# Mutating a minibinder against an XkdX family protein

The target is an XkdX family protein from Eubacteriales.

Target sequence: MGRTFEEIQAMAADPWSNDACRGYVIWAMENCGFKPPEIKQVVAELYTVFDFKTIEEAASHYYESSF

Starting binder: SPPPPTPAQRALRSSYLGEIRSKLAEVRRKVAEIAARSGDRGRVRADQEMLRGFEAHVGRLSILTEASDLRKAIRMLRIALSDLDQ

The two are predicted to dock like this:
């Protein structure tokens, strides 16, 4: 049974969104009193980390952390 | 706006783009093979429409596309290849 491109796209859809995660980080940092240059630096680093670490690796990293 | 990709990010994304191009070529080949053999014209049309969707989607991908979106495209192509093998 062949599926349409749209059906395949929906099957591959990730509930994770890099944009949404960057948005949550921006809000959290603003709420904690960080200033725009500090937020910009962290957001830029998120672009790097998202390329090199999977969601599963990130979850393990938090689980193994003291935070 | 996203920062420019680093050399390491470019290398990673380029590797994924290479895999994407290879898998898309494989999808094209399988669609063409099915079209040549099958009497089911409805299936042939559906496969060709699916391929057109992939062509358009892959055409929007570049070295500026984050690795997660490139990996998603690879997953999508694997699904398509699995479907075409049936």
């Amino acid at each position: 049974m062949g599926r349409t491109f749209e059906e395949i796209q929906a099957m591959a859809a990730d509930p994770w969104s890099n944009d949404a995660c960057r948005g949550y980080v921006i809000w959290a940092m603003e709420n904690c009193g960080f200033k725009p240059p500090e937020i910009k630096q962290v957001v830029a680093e998120l672009y790097t980390v998202f390329d090199f670490k999977t969601i599963e690796e990130a979850a393990s990293h938090y689980y193994e952390s003291s935070f | 706006s996203p920062p420019p990709p680093t050399p390491a990010q470019r290398a990673l994304r380029s590797s994924y783009l290479g895999e994407i191009r290879s898998k898309l070529a494989e999808v094209r080949r399988k669609v063409a093979e099915i079209a040549a053999r099958s009497g089911d014209r409805g299936r042939v049309r559906a496969d060709q429409e699916m391929l057109r969707g992939f062509e358009a989607h892959v055409g929007r991908l570049s070295i500026l596309t984050e690795a997660s979106d490139l990996r998603k495209a690879i997953r999508m192509l694997r699904i398509a290849l699995s479907d075409l093998d049936q």

All structures and binding outcomes here are computed, and none is measured.

## 1. Phe54 to Val, Ala67 to Tyr

Phe54, in the binder's second helix, rests against target Phe5 and Ile8, while Ala67, in the third, has no steady contact. The prediction places this variant level with the parent sequence, the best design so far, which stays unchanged. Val54 loses Ile8, but Tyr67 meets target Asp51 and forms a backbone hydrogen bond, so loss and gain may cancel.

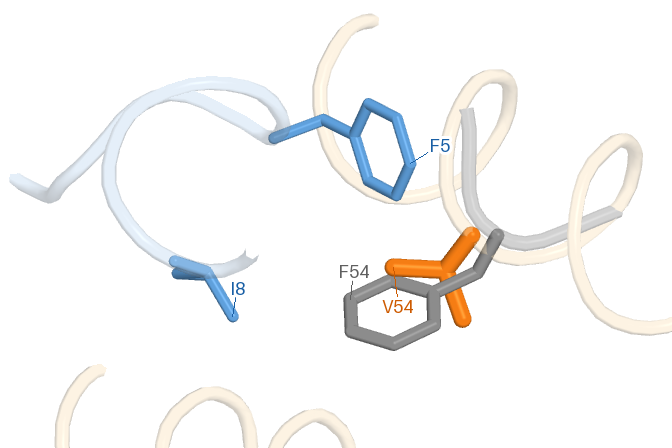
Phe54 (gray) to Val (orange), with target Phe5 and Ile8 in blue. In every panel, a dashed line is a polar contact in that particular model; the text follows the consensus of the predictions, so the two can differ.

## 2. Gln9 to Ser, Asp83 to Leu

Binder Gln9, in the first helix, has no steady partner. Asp83, in the third, holds target Arg3 through a salt bridge and a hydrogen bond to its backbone. Predicted affinity is similar, and neither mutation is kept. Binder Leu83 and Met50 now touch target Ile8, perhaps making up for the lost polar bonds.

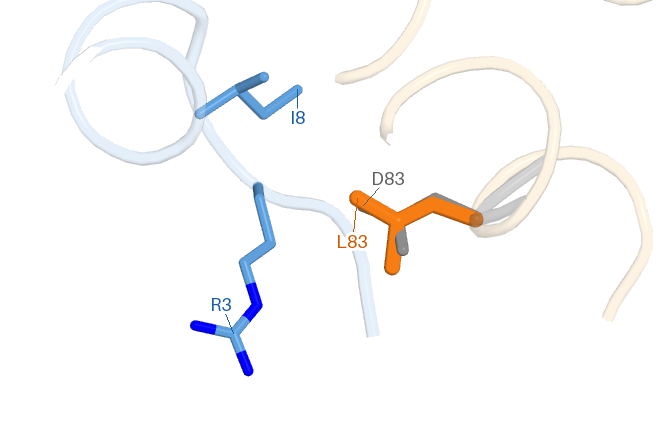
Asp83 to Leu, with target Arg3 and Ile8.

## 3. Arg13 to Pro, Arg71 to Tyr

Neither arginine, in the binder's first and third helices, steadily touches the target. The mutations seem to leave modelled affinity intact and are set aside. The replacements make no steady contact either, which may explain the tolerance.

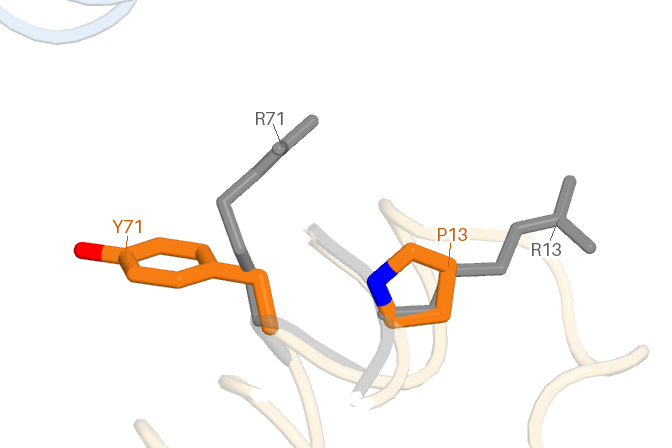
Arg13 to Pro and Arg71 to Tyr, with no target residue nearby.

## 4. Ala8 to Arg, His57 to Leu

Binder Ala8, in the first helix, has no steady partner, while His57, in the second, leans on target Phe5. The variant is predicted to be an equivalent binder, so the parent sequence stands. Arg8 finds no partner and Leu57 still meets Phe5, a contact that apparently does not require histidine.

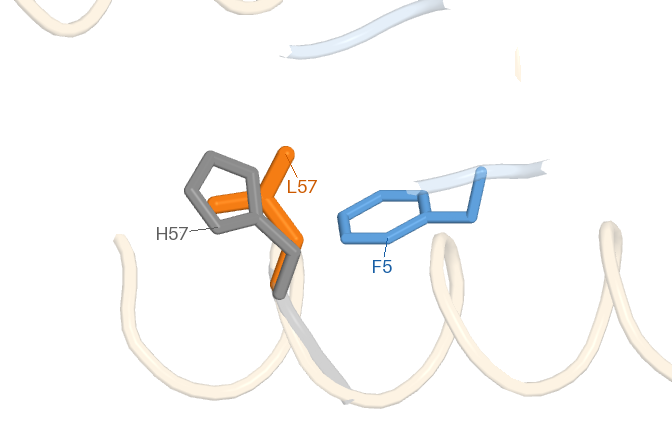
His57 to Leu, with target Phe5.

## 5. Ala67 to Asn

Binder Ala67, which has no lasting contact, becomes a polar amide. This variant is expected to bind more weakly and is dropped. It cannot be placed reliably on the target, so contacts offer no explanation.

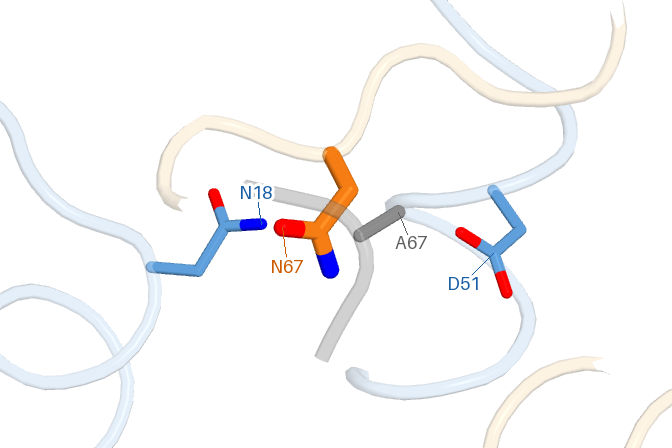
Ala67 to Asn, with target Asn18 and Asp51.

## 6. Ser68 to Phe, Lys72 to Gln

In the binder's third helix, Ser68 has no steady partner and Lys72 touches target Ala12. Bearing both mutations, the binder is predicted to bind more strongly and becomes the parent sequence. Gln72 keeps Ala12, joined by binder Ile79, while Phe68 lies against target Asp14 and Trp16. The ring probably helps by burying more surface, though this variant cannot separate the two mutations.

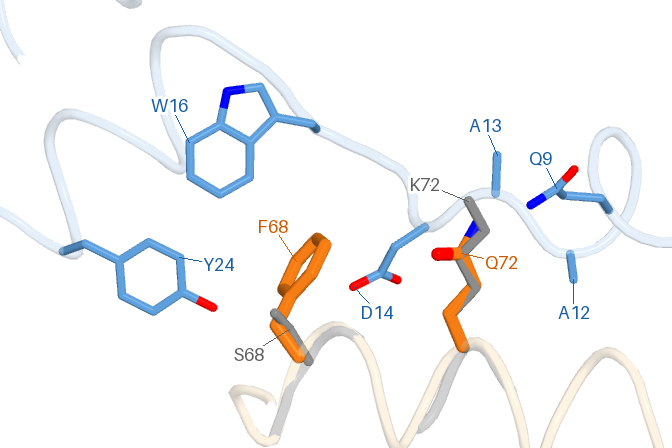
Ser68 to Phe and Lys72 to Gln, with target Ala12, Asp14 and Trp16.

## 7. Phe54 to Tyr, Ile79 to Tyr

Binder Phe54 covers target Phe5 and Ile8, and Ile79, in the third helix, covers target Ile8, Met11 and Ala12. The prediction puts this variant below the parent sequence. Both tyrosines keep those partners, but binder Arg75 loses a salt bridge to target Asp14. Extra bulk and hydroxyl groups may suit this nonpolar patch poorly.

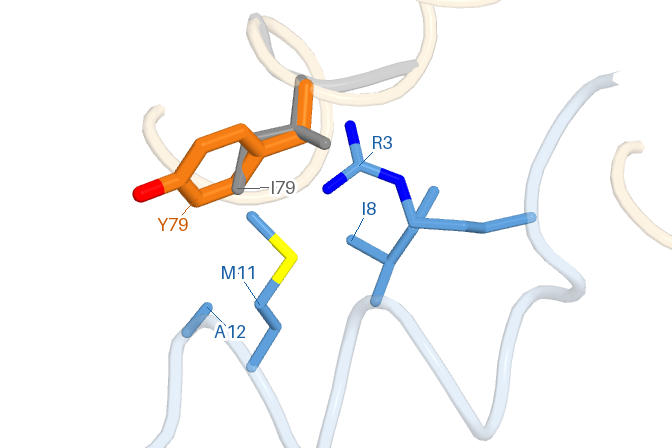
Ile79 to Tyr, with target Ile8, Met11 and Ala12.

## 8. Arg75 to Asn

Arg75, in the binder's third helix, pairs with target Asp14 and hydrogen bonds to the backbone of target Ala12. Computed affinity is lower. Asn75 only grazes Ala12, and binder Phe68 loses target Trp16, suggesting that the longer side chain helps seat this region.

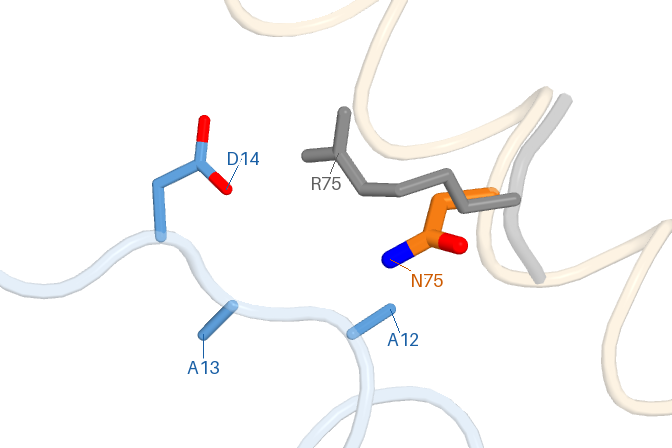
Arg75 to Asn, with target Ala12, Ala13 and Asp14.

## 9. Phe54 to Tyr, Asp83 to Met

Binder Phe54 touches target Phe5 and Ile8, and Asp83 pairs with target Arg3. The mutations seem to diminish modelled affinity sharply. No dependable bound structure emerges, leaving the cause unclear.

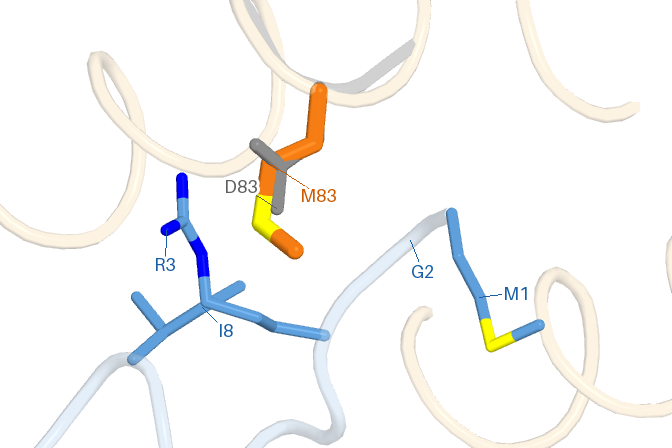
Asp83 to Met, overlaid on the parent complex, with target Arg3 and Ile8.

## 10. Phe54 to Leu, Asp83 to Trp

The same binder positions change, again facing target Phe5, Ile8 and Arg3. The result is predicted to be a poorer binder. Trp83 spreads over target Arg3, Glu7, Ile8 and Met11 but forfeits the polar bonds, while Leu54 loses Ile8 and binder Phe68 loses target Trp16. The added surface apparently cannot repay those losses.

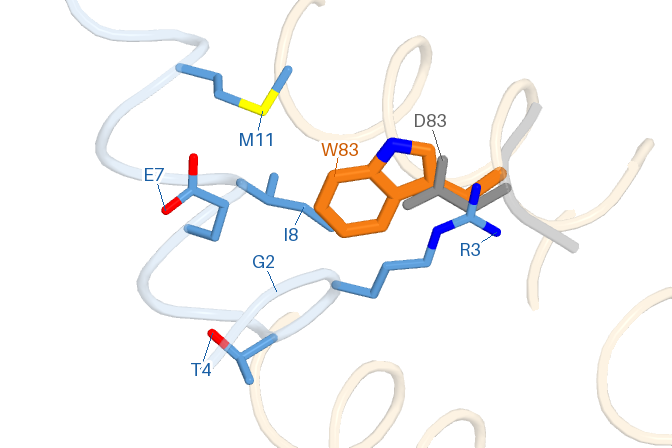
Asp83 to Trp, with target Arg3, Glu7, Ile8 and Met11.

## 11. Asp47 to Asn

Asp47, in the binder's second helix, has no steady target contact. This variant is expected to bind far more strongly and becomes the parent sequence.

Asn47 has no partner either, yet binder Pro2 and Pro3 now rest on target Tyr47, and binder Gln9 hydrogen bonds to its backbone. Binder Arg75 gives up its salt bridge, so that pairing appears dispensable. Removing a negative charge may ease the approach to an acidic target, but no direct contact explains the gain.

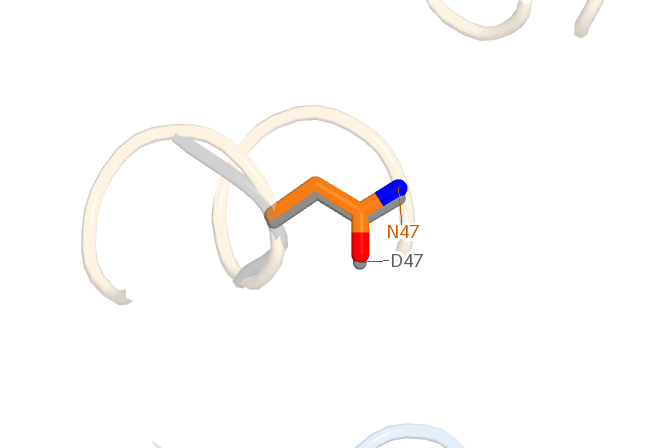
Asp47 to Asn, with no target residue nearby.

## 12. Phe68 to Ser

Binder Phe68, now touching target Asp14, Trp16 and Ile55, reverts to serine. With this mutation, predicted binding is far weaker. Ser68 has no steady partner, and the binder's contacts with target Tyr47 vanish too. This isolates the ring's contribution and suggests that it anchors the wider interface.

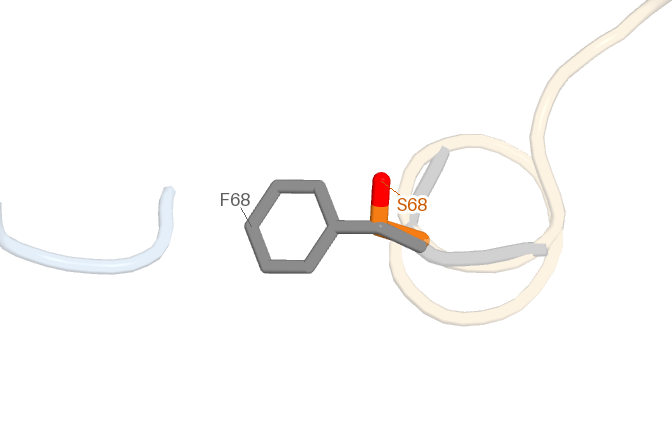
Phe68 to Ser, with no target residue close enough to show.

## 13. Ala8 to Arg, Tyr16 to Leu

In the binder's first helix, Ala8 now brushes target Phe52, while Tyr16 has no steady contact. The prediction places this variant above the parent sequence, and both mutations are carried forward. Arg8 lies against Phe52, and Leu16 has no partner. Arginine may help now that Phe52 is within reach, unlike in variant 4, but Leu16 could also contribute.

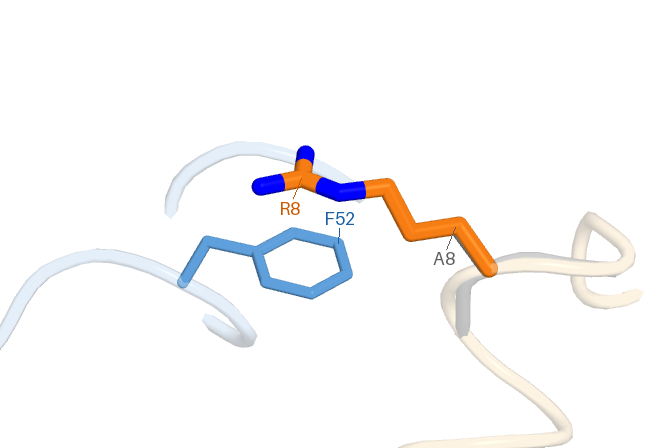
Ala8 to Arg, with target Phe52.

## 14. Phe54 to Leu, Ile79 to Met

Binder Phe54 and Ile79 both touch target Ile8 within the nonpolar patch. Predicted affinity is lower. Both replacements lose Ile8 while keeping their other partners. Binder Met50 picks it up, but is probably an inadequate substitute.

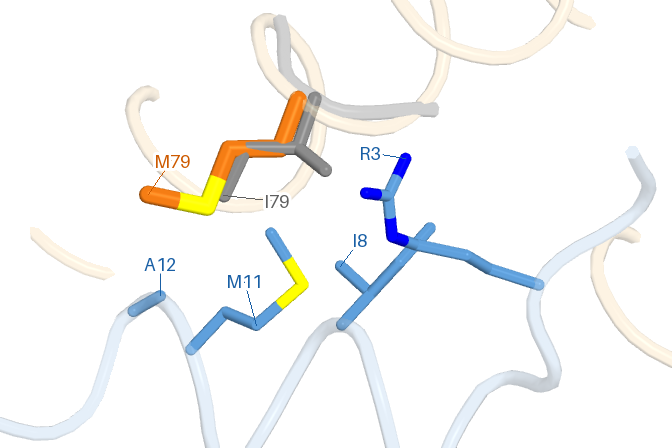
Ile79 to Met, with target Ile8, Met11 and Ala12.

## 15. Pro3 to Phe, Met76 to Trp

Pro3, in the binder's opening loop, touches target Tyr47. Met76, in the third helix, meets target Phe5, Ile8 and Gln9. The pair seems to reduce computed affinity. Both keep their partners and Phe3 adds target Ala44, but binder Gln72 and Ile79 lose target Ala12. Bulkier rings may nudge the helix out of place.

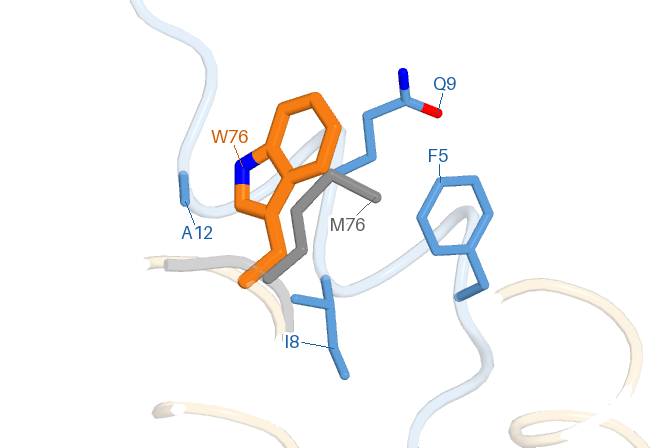
Met76 to Trp, with target Phe5, Ile8, Gln9 and Ala12.

## 16. His57 to Ile, Phe68 to Tyr

Binder His57 meets target Phe5, and Phe68 meets target Asp14 and Trp16. The mutations make for a poorer predicted binder. Ile57 keeps Phe5, while Tyr68 hydrogen bonds to Asp14 and touches target Trp16 and Ile55. These contacts do not explain the decline.

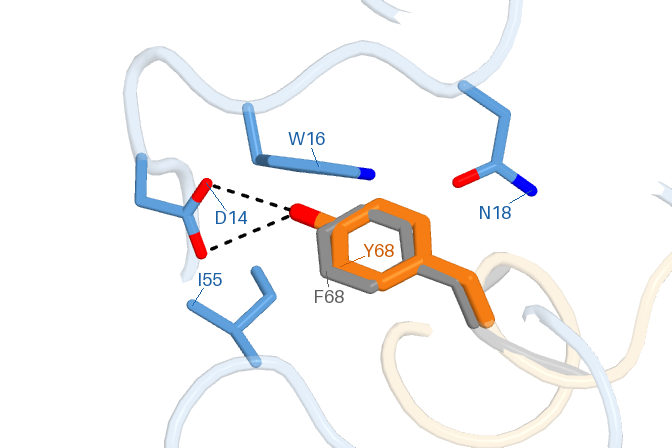
Phe68 to Tyr, with target Asp14, Trp16 and Ile55.

## 17. Arg8 to Ala, Phe68 to Ser

Binder Arg8 rests on target Phe52, and Phe68 on target Asp14 and Trp16. This variant is expected to bind far more weakly. Ala8 still reaches Phe52, but Ser68 trades the ring's contacts for a hydrogen bond to target Asn18. Given variant 12, the missing ring is the likelier cause.

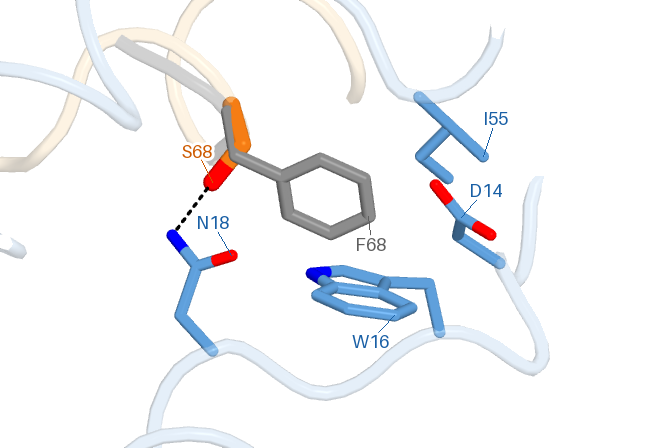
Phe68 to Ser, with target Asp14, Trp16 and Asn18.

## 18. Arg13 to Met, Asp83 to Gly

Binder Arg13 now forms a salt bridge with target Asp51, as Asp83 does with target Arg3. Carrying both mutations, the binder is predicted to bind far less strongly. Met13 still touches Asp51, while Gly83 has no steady partner. Losing both charge pairs is a plausible cause, and glycine may also loosen the helix.

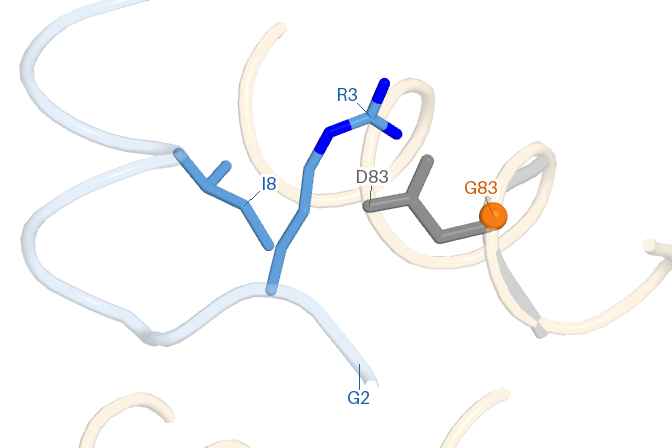
Asp83 to Gly, with target Gly2, Arg3 and Ile8.

## What this target wants

The best design is variant 13, predicted to bind far better than the start. It carries Ala8 to Arg, Tyr16 to Leu, Asp47 to Asn, Ser68 to Phe and Lys72 to Gln.

Final binder: SPPPPTPRQRALRSSLLGEIRSKLAEVRRKVAEIAARSGDRGRVRANQEMLRGFEAHVGRLSILTEAFDLRQAIRMLRIALSDLDQ

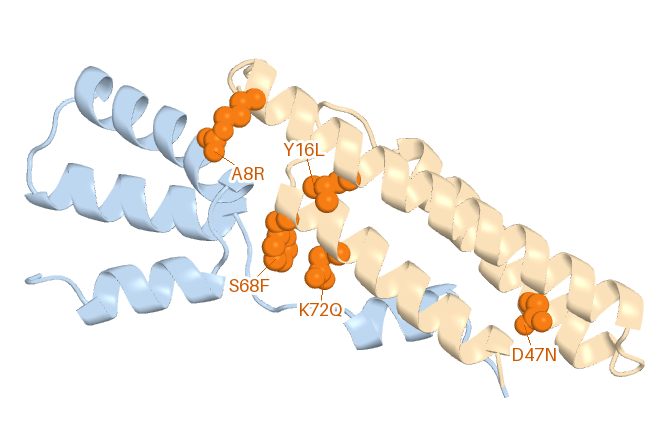
The final complex, with the target pale blue, the binder pale orange and mutated side chains as orange spheres.

The predictions most clearly favor phenylalanine at binder position 68, against target Asp14 and Trp16, and asparagine over aspartate at 47. Single mutations also favor Arg75 and Ala67 over asparagine.

Evidence elsewhere comes from paired mutations and modelled contacts. It favors nonpolar Phe54, Met76 and Ile79 on the binder, covering the patch around target Phe5 and Ile8. Binder Pro2, Pro3, Arg8, Gln9 and Leu12 meet the surface around target Tyr47 and Phe52. Binder Arg13, Glu66 and Asp83 supply opposite charges for target Asp51, Arg22 and Arg3, respectively.

The predictions argue against shrinking binder residue 68 to serine, adding bulky rings at 76 or 79, pulling both 54 and 79 away from target Ile8, or removing the charges at 13 and 83 together.